Designing a nanobody against Pi-hexatoxin-Hi1a

Target, Pi-hexatoxin-Hi1a from Hadronyche infensa: NECIRKWLSCVDRKNDCCEGLECYKRRHSFEVCVPIPGFCLVKWKQCDGRERDCCAGLECWKRSGNKSSVCAPIT

Starting nanobody, numbered sequentially along the chain: QVQLQESGGGLVQPGGSLRLSCAASGFTHPIRFERWYRQAPGEEREFVAFIMSLYGQTNYADSVKGRFTISRDNGKNTLYLQMNSLKPEDTAVYFCVANYNKSGSSWGQGTQVTVSS

Computed backbone of the complex, before any changes:
């Protein structure tokens, strides 16, 4: 039930890559989930485990009293 | 079934401009994000531009930054790529790609852009 993580095989599961990844076959390899170029997490999206994926101008910020982190404007 | 149809390609001289369109139809979920890729013969596909469909956040490949602009008309479900100051190295088949769920995507069939004297 979990989405397929970066660099893992997506053969026969082309639509199961985690958000921001796409199933891609490079020369001489089987299909794997690769980063979608240009993709970034927008403001207020949860970024736990993906702290470096926030869009420009945002940083992954851990909220007080809540364990989830979100992409928030850099102050 | 989501269908994407590119248009606006053609032959143009260096320094010229083209505007590509990508109309989306046949979907039941909002498009989440979209992008343009291009591919020249014998080369791997190359990322060109990206847009978050409802939020407007954009990103560009360094090779097109400042010359190309990606935009979207949400009311028409149409993606655009305005290409200015075109160079021979921009010659390629251009594809639009739309994501409409967490991992689902659709690809257009491509439109040829040729930049030649």

Every structure and effect described here comes from a computed prediction of the interface, not from measurement.

The starting nanobody is the first parent, and its contacts are unknown because it has no reliably modelled position on the target. What happens with R32H/N59E, in CDR1 and CDR2?

Result: Predicted affinity decreases. The variant also lacks a dependable pose, so there are no contacts to explain the drop, and the parent stays.

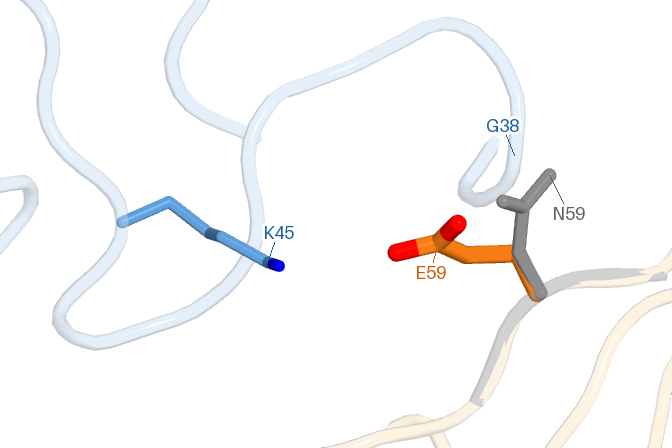
Close-up of N59E near target G38 and K45, with the parent overlaid on the variant's pose (in all close-ups, old side chain gray, new one orange, target residues blue). Throughout, dashed lines are the polar contacts of just the one model drawn; some don't hold up in repeat predictions, and the text doesn't count them.

How does the same parent respond to F33T/K102R, which removes an aromatic ring from CDR1 and exchanges one positive side chain for another in CDR3?

Result: The pair is computed to be unfavorable and is dropped. The binding position remains uncertain, and neither mutation can be singled out.

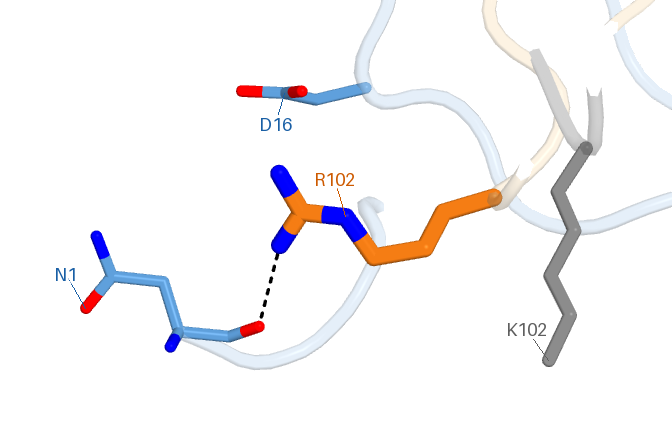
Close-up of K102R with target N1 and D16.

What about Y55E/K102R, which combines that CDR3 exchange with an acid in place of a CDR2 tyrosine, again with no known contacts beforehand?

Result: Predicted affinity increases, and this variant becomes the parent. A well-defined pose appears, with binder E55 against target V42. Binder R102 hydrogen-bonds to the backbone of target N1 and rests on C3, D16, C17 and C18. Arginine's broad, positive tip plausibly suits this partly acidic patch, although the comparison cannot divide the credit between the mutations.

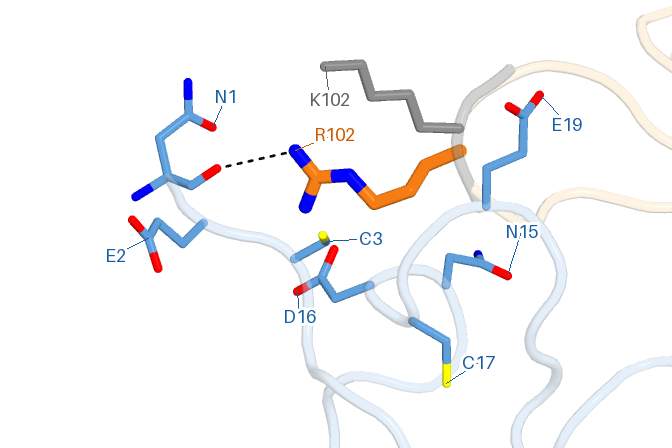
Close-up of K102R with target N1, C3, D16, C17 and neighbors.

Binder F33 now lies against target E19, I36 and F39, while binder N59 touches target G38 and hydrogen-bonds to its backbone. What does F33Q/N59S do?

Result: Predicted affinity falls steeply, the pose becomes uncertain, and the parent is kept. Glutamine may be a poor substitute for a ring on a largely hydrophobic patch, and serine may be too short to reach the backbone. Either could be responsible.

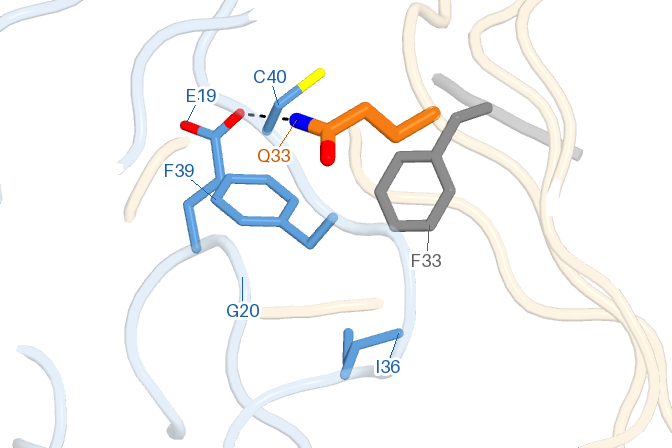
Close-up of F33Q with target E19, G20, I36, F39 and C40.

In CDR2, binder M52 contacts target V42. What is the effect of M52Q, a polar side chain of similar length?

Result: The mutation is predicted to be tolerated, with no clear gain, and is not adopted. Q52 keeps the V42 contact and adds a hydrogen bond to the backbone of target C40. Elsewhere, binder S103 gains a bond to the backbone of target D16, while binder Q57 loses contact with C40. These changes may roughly cancel.

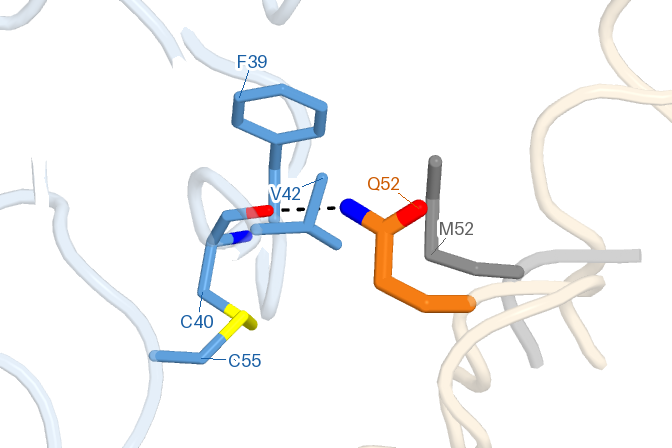
Close-up of M52Q with target F39, C40, V42 and C55.

Binder F50, also in CDR2, sits against target G38 and F39. What follows from adding a hydroxyl with F50Y?

Result: This mutation is predicted to be severely damaging, and no reliable pose remains. The ring probably occupies a close-fitting, nonpolar site, where a hydroxyl would be crowded or buried without a partner. The parent keeps F50.

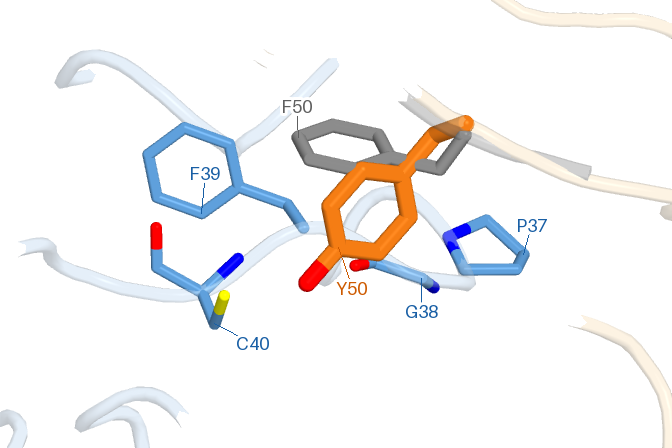
Close-up of F50Y with target P37 to C40, overlaid on the parent's pose.

F50G/N99F removes that ring from target G38 and F39 and adds one in CDR3, where binder N99 only grazes target I36. How does it fare?

Result: Predicted affinity is far lower, and the variant, which has no settled pose, is discarded. Glycine would leave a gap over G38 and F39, though the bulk added at 99 could also interfere.

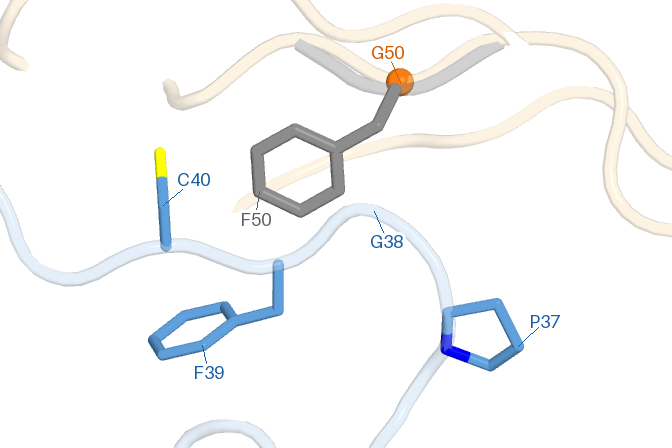
Close-up of F50G with target P37 to C40, overlaid on the parent's pose.

Binder F33 covers target E19, I36 and F39, and G104 in CDR3 has no lasting contact. What does F33Y/G104K bring?

Result: Predicted affinity is essentially unchanged, so the parent stays. Y33 retains the ring's contacts and hydrogen-bonds to the backbone of target G20, while K104 just brushes target N15. Binder framework residues Y37 and R45 engage target E22, and binder E44 bonds to target Y24. However, binder Q57 loses target C40, and binder R102 loses target C3 and C18. Position 33 appears to have room for a hydroxyl.

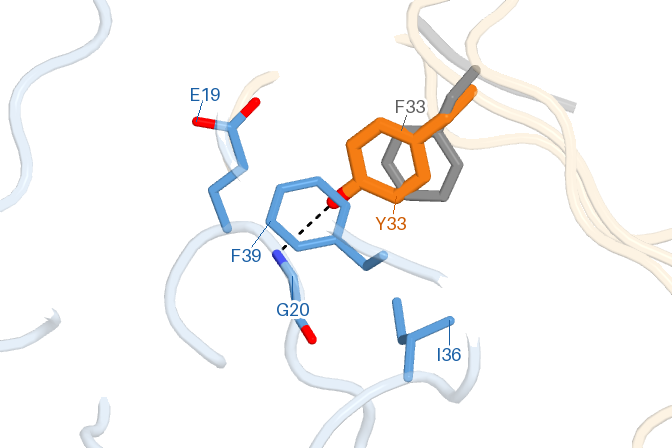
Close-up of F33Y with target E19, G20, I36 and F39.

Binder R35 in CDR1 forms a salt bridge with target E22 and leans on I36, while binder F50 meets target G38 and F39. What is expected of R35K/F50Y?

Result: The combination is computed to be strongly unfavorable, loses the defined pose and is rejected. F50Y had a similar effect alone, so this says little about whether lysine can serve at 35.

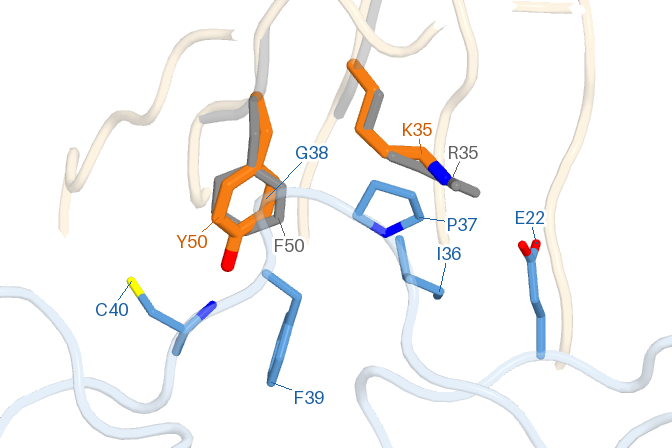
Close-up of R35K/F50Y with target E22 and I36 to C40, overlaid on the parent's pose.

In CDR3, binder S103 hydrogen-bonds to the backbone of target N15 and touches C17. What happens when it changes along with the ring over target G38 and F39, in F50H/S103N?

Result: Predicted affinity decreases sharply, the pose is no longer dependable, and the parent remains. Histidine is smaller and more polar than phenylalanine, and asparagine may be too large to fit along the target backbone. Their effects cannot be separated here.

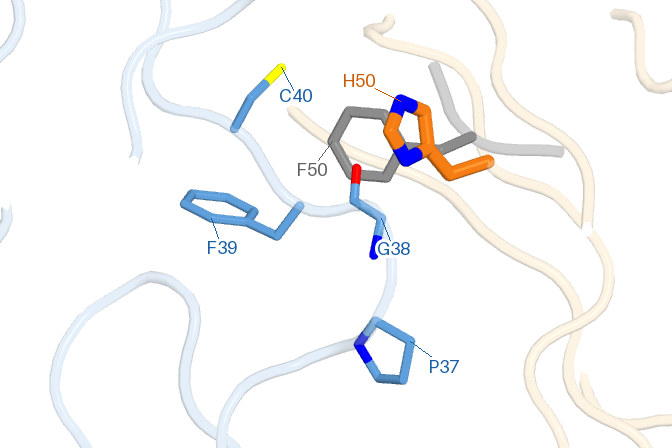
Close-up of F50H with target P37 to C40.

F33I/E55T puts branched side chains where binder F33 meets target E19, I36 and F39 and where binder E55 meets target V42. What is the outcome?

Result: The pair is predicted to be highly damaging and is dropped, with no trustworthy pose to inspect. Every nonaromatic replacement at 33 so far has accompanied a loss, which suggests that a flat ring matters. Each came with another mutation, however, and E55T may contribute here.

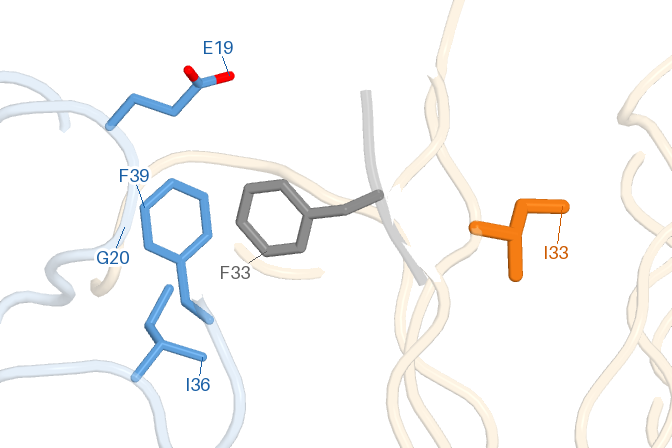
Close-up of F33I with target E19, G20, I36 and F39, overlaid on the parent's pose.

Binder S105 in CDR3 makes no consistent contact with the target. What does introducing a negative charge with S105D do?

Result: The mutation is computed to be favorable and is carried into the new parent. Its own surroundings do not explain this, since D105 lies near the similarly charged target E22. The benefit may be indirect: binder Y37 gains a hydrogen bond to E22, and binder R45 forms a salt bridge with E22 and rests on target Y24. Binder R102 gives up contact with target C18.

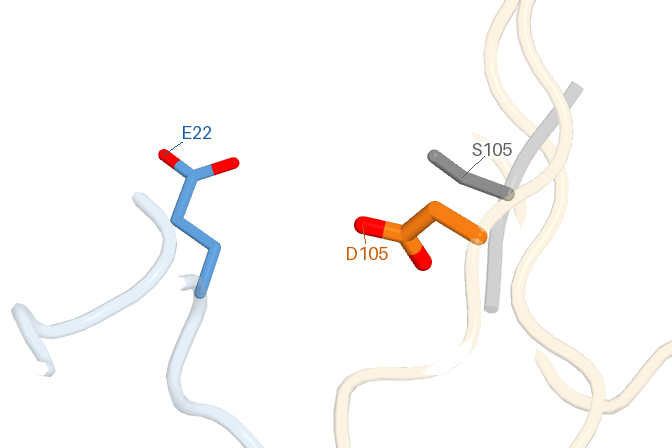
Close-up of S105D with target E22.

In this parent, binder R102 bonds to the backbone of target N1, touches C3 and D16, and forms a salt bridge with D16. How does R102G compare?

Result: Predicted affinity is lower, so R102 is retained. Glycine makes no stable contact, binder S103 loses hydrogen bonds to the backbone of target K14 and N15, and binder F47 loses target G38. The arginine seems to help hold its neighbor in place as well as making contacts of its own.

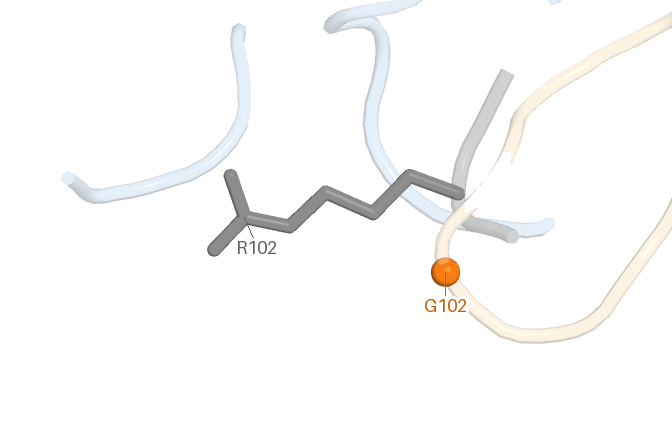
Close-up of R102G, with the parent overlaid on the variant's pose.

What about R102A/G104L, which shortens the binder side chain reaching target N1, C3 and D16 and enlarges the glycine that skims target N15?

Result: There is a large decrease in predicted affinity, and the parent stands. L104 settles against N15, but A102 has no persistent contact, and binder S103 loses bonds to the backbone of target K14, N15 and C17. The drop exceeds that of R102G, so leucine may disturb the loop further, though alanine could also differ from glycine.

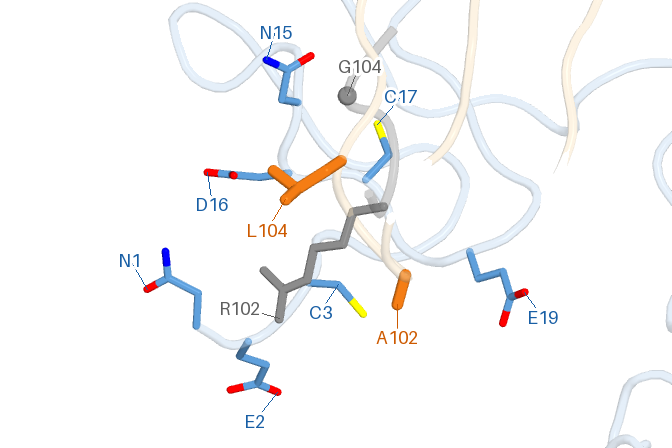
Close-up of R102A/G104L with target N1, C3, N15, D16, C17 and neighbors.

Binder G104 lightly touches target N15, and binder D105 sits near target E22. What happens with small hydroxyl-bearing residues at both, in G104S/D105T?

Result: Predicted affinity is much lower, and the variant is set aside. Neither new residue holds a target contact. Binder R102 loses target N1 and C3, and binder R32 loses target E19. Removing the like-charge pairing evidently does not compensate, perhaps because glycine, aspartate or both support the shape of CDR3.

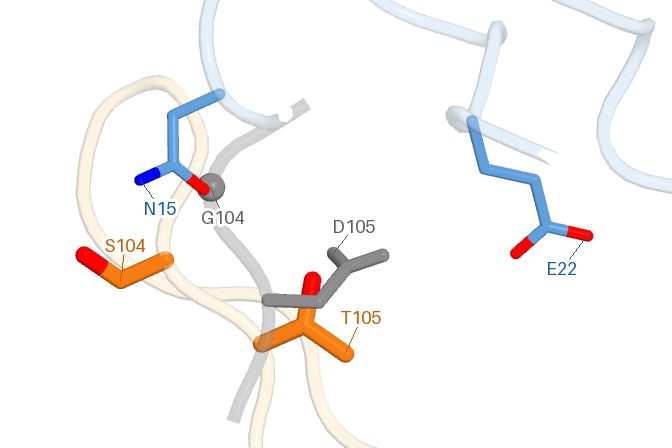
Close-up of G104S/D105T with target N15 and E22.

Binder S103 now hydrogen-bonds along the target backbone from K14 to C17, using its own main chain for bonds to N15 and C17. What is the effect of S103D?

Result: The change is computed to be very unfavorable, leaves no reliable pose and is not kept. Aspartate is larger, cannot donate a hydrogen bond as serine's hydroxyl does, and would bring negative charge near target D16. A need for a small, neutral residue would also fit the earlier variant containing S103N.

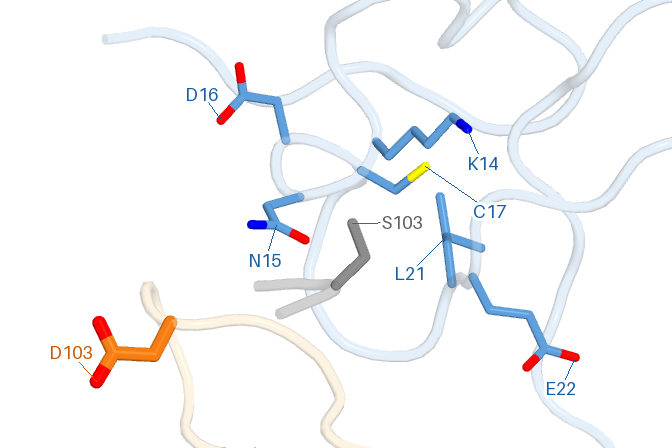
Close-up of S103D with target K14 to C17, L21 and E22, overlaid on the parent's pose.

Binder R32 in CDR1 rests against target E19 and forms a salt bridge with it, while binder M52 touches target V42. How does R32K/M52Q fare?

Result: The pair is predicted to be advantageous and becomes the parent. Q52 keeps V42 and hydrogen-bonds to the backbone of target C40, while K32 has only a glancing contact with E19. The salt bridge therefore appears dispensable. M52Q alone was neutral in an earlier parent, so the gain could reflect R32K, the combination or the changed background.

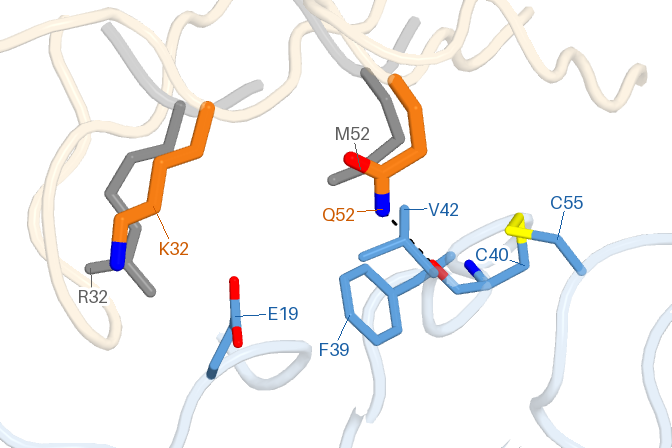
Close-up of R32K/M52Q with target E19, F39, C40, V42 and C55.

Binder R102 still engages target N1, C3 and D16. What does R102K, which preserves the positive charge, do?

Result: Predicted affinity decreases, and the parent is unchanged. Lysine makes no sustained contact, and binder S103 loses bonds to the backbone of target K14 and N15. Charge alone seems insufficient. Arginine's flat, hydrogen-bonding guanidinium group probably provides a fit that lysine, alanine and glycine cannot.

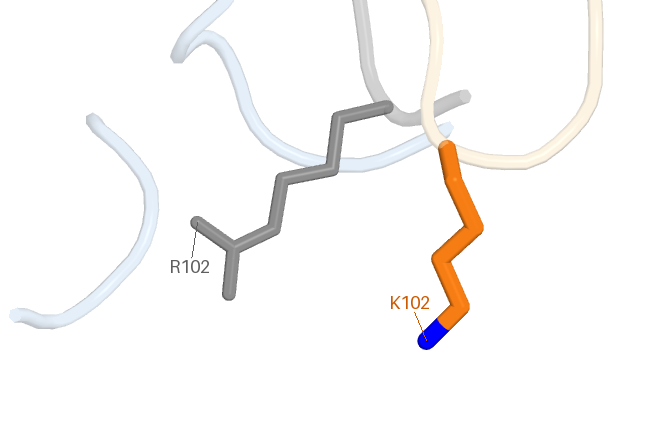
Close-up of R102K, with the parent overlaid on the variant's pose.

The best design overall carries R32K/M52Q/Y55E/K102R/S105D, with a confidently modelled interface and far higher predicted affinity than the start.

Final nanobody: QVQLQESGGGLVQPGGSLRLSCAASGFTHPIKFERWYRQAPGEEREFVAFIQSLEGQTNYADSVKGRFTISRDNGKNTLYLQMNSLKPEDTAVYFCVANYNRSGDSWGQGTQVTVSS

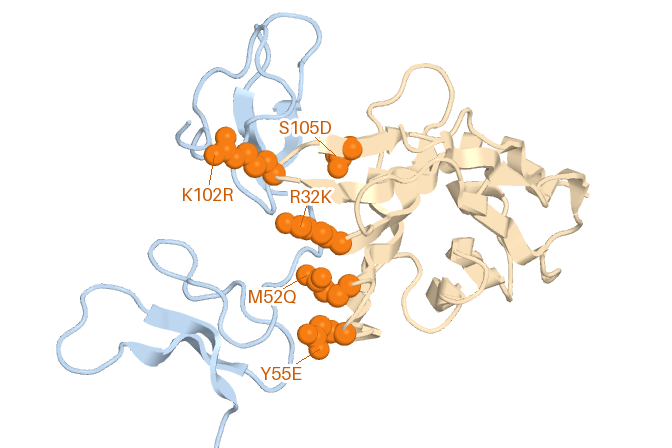
The whole final complex, with the target pale blue, the binder pale orange and side chains that differ from the start as orange spheres.

The predictions favor a binder that covers the target's I36 to F39 stretch with aromatic rings: phenylalanine at 50, phenylalanine or tyrosine at 33, and framework F47 alongside. In CDR3, they favor arginine at 102 for target N1, C3 and D16, and a small serine at 103 for the backbone from K14 to C17. Aspartate at 105 is preferred to serine, apparently through indirect effects.

Around this core, binder R35, Y37 and R45 meet target E22 with positive charges and hydrogen-bond donors, and binder E44 and R45 meet target Y24. Binder Q52 and N59 offer amides to the target backbone at C40 and G38, and binder E55 rests on target V42. These supporting contacts are modelled, but their individual importance is largely untested.

The clearest changes to avoid, according to the predictions, are tyrosine at 50, aspartate at 103, and glycine or lysine at 102. Paired mutations also argue, less firmly, against other replacements at 50, nonaromatic residues at 33, and changing G104 and D105 together.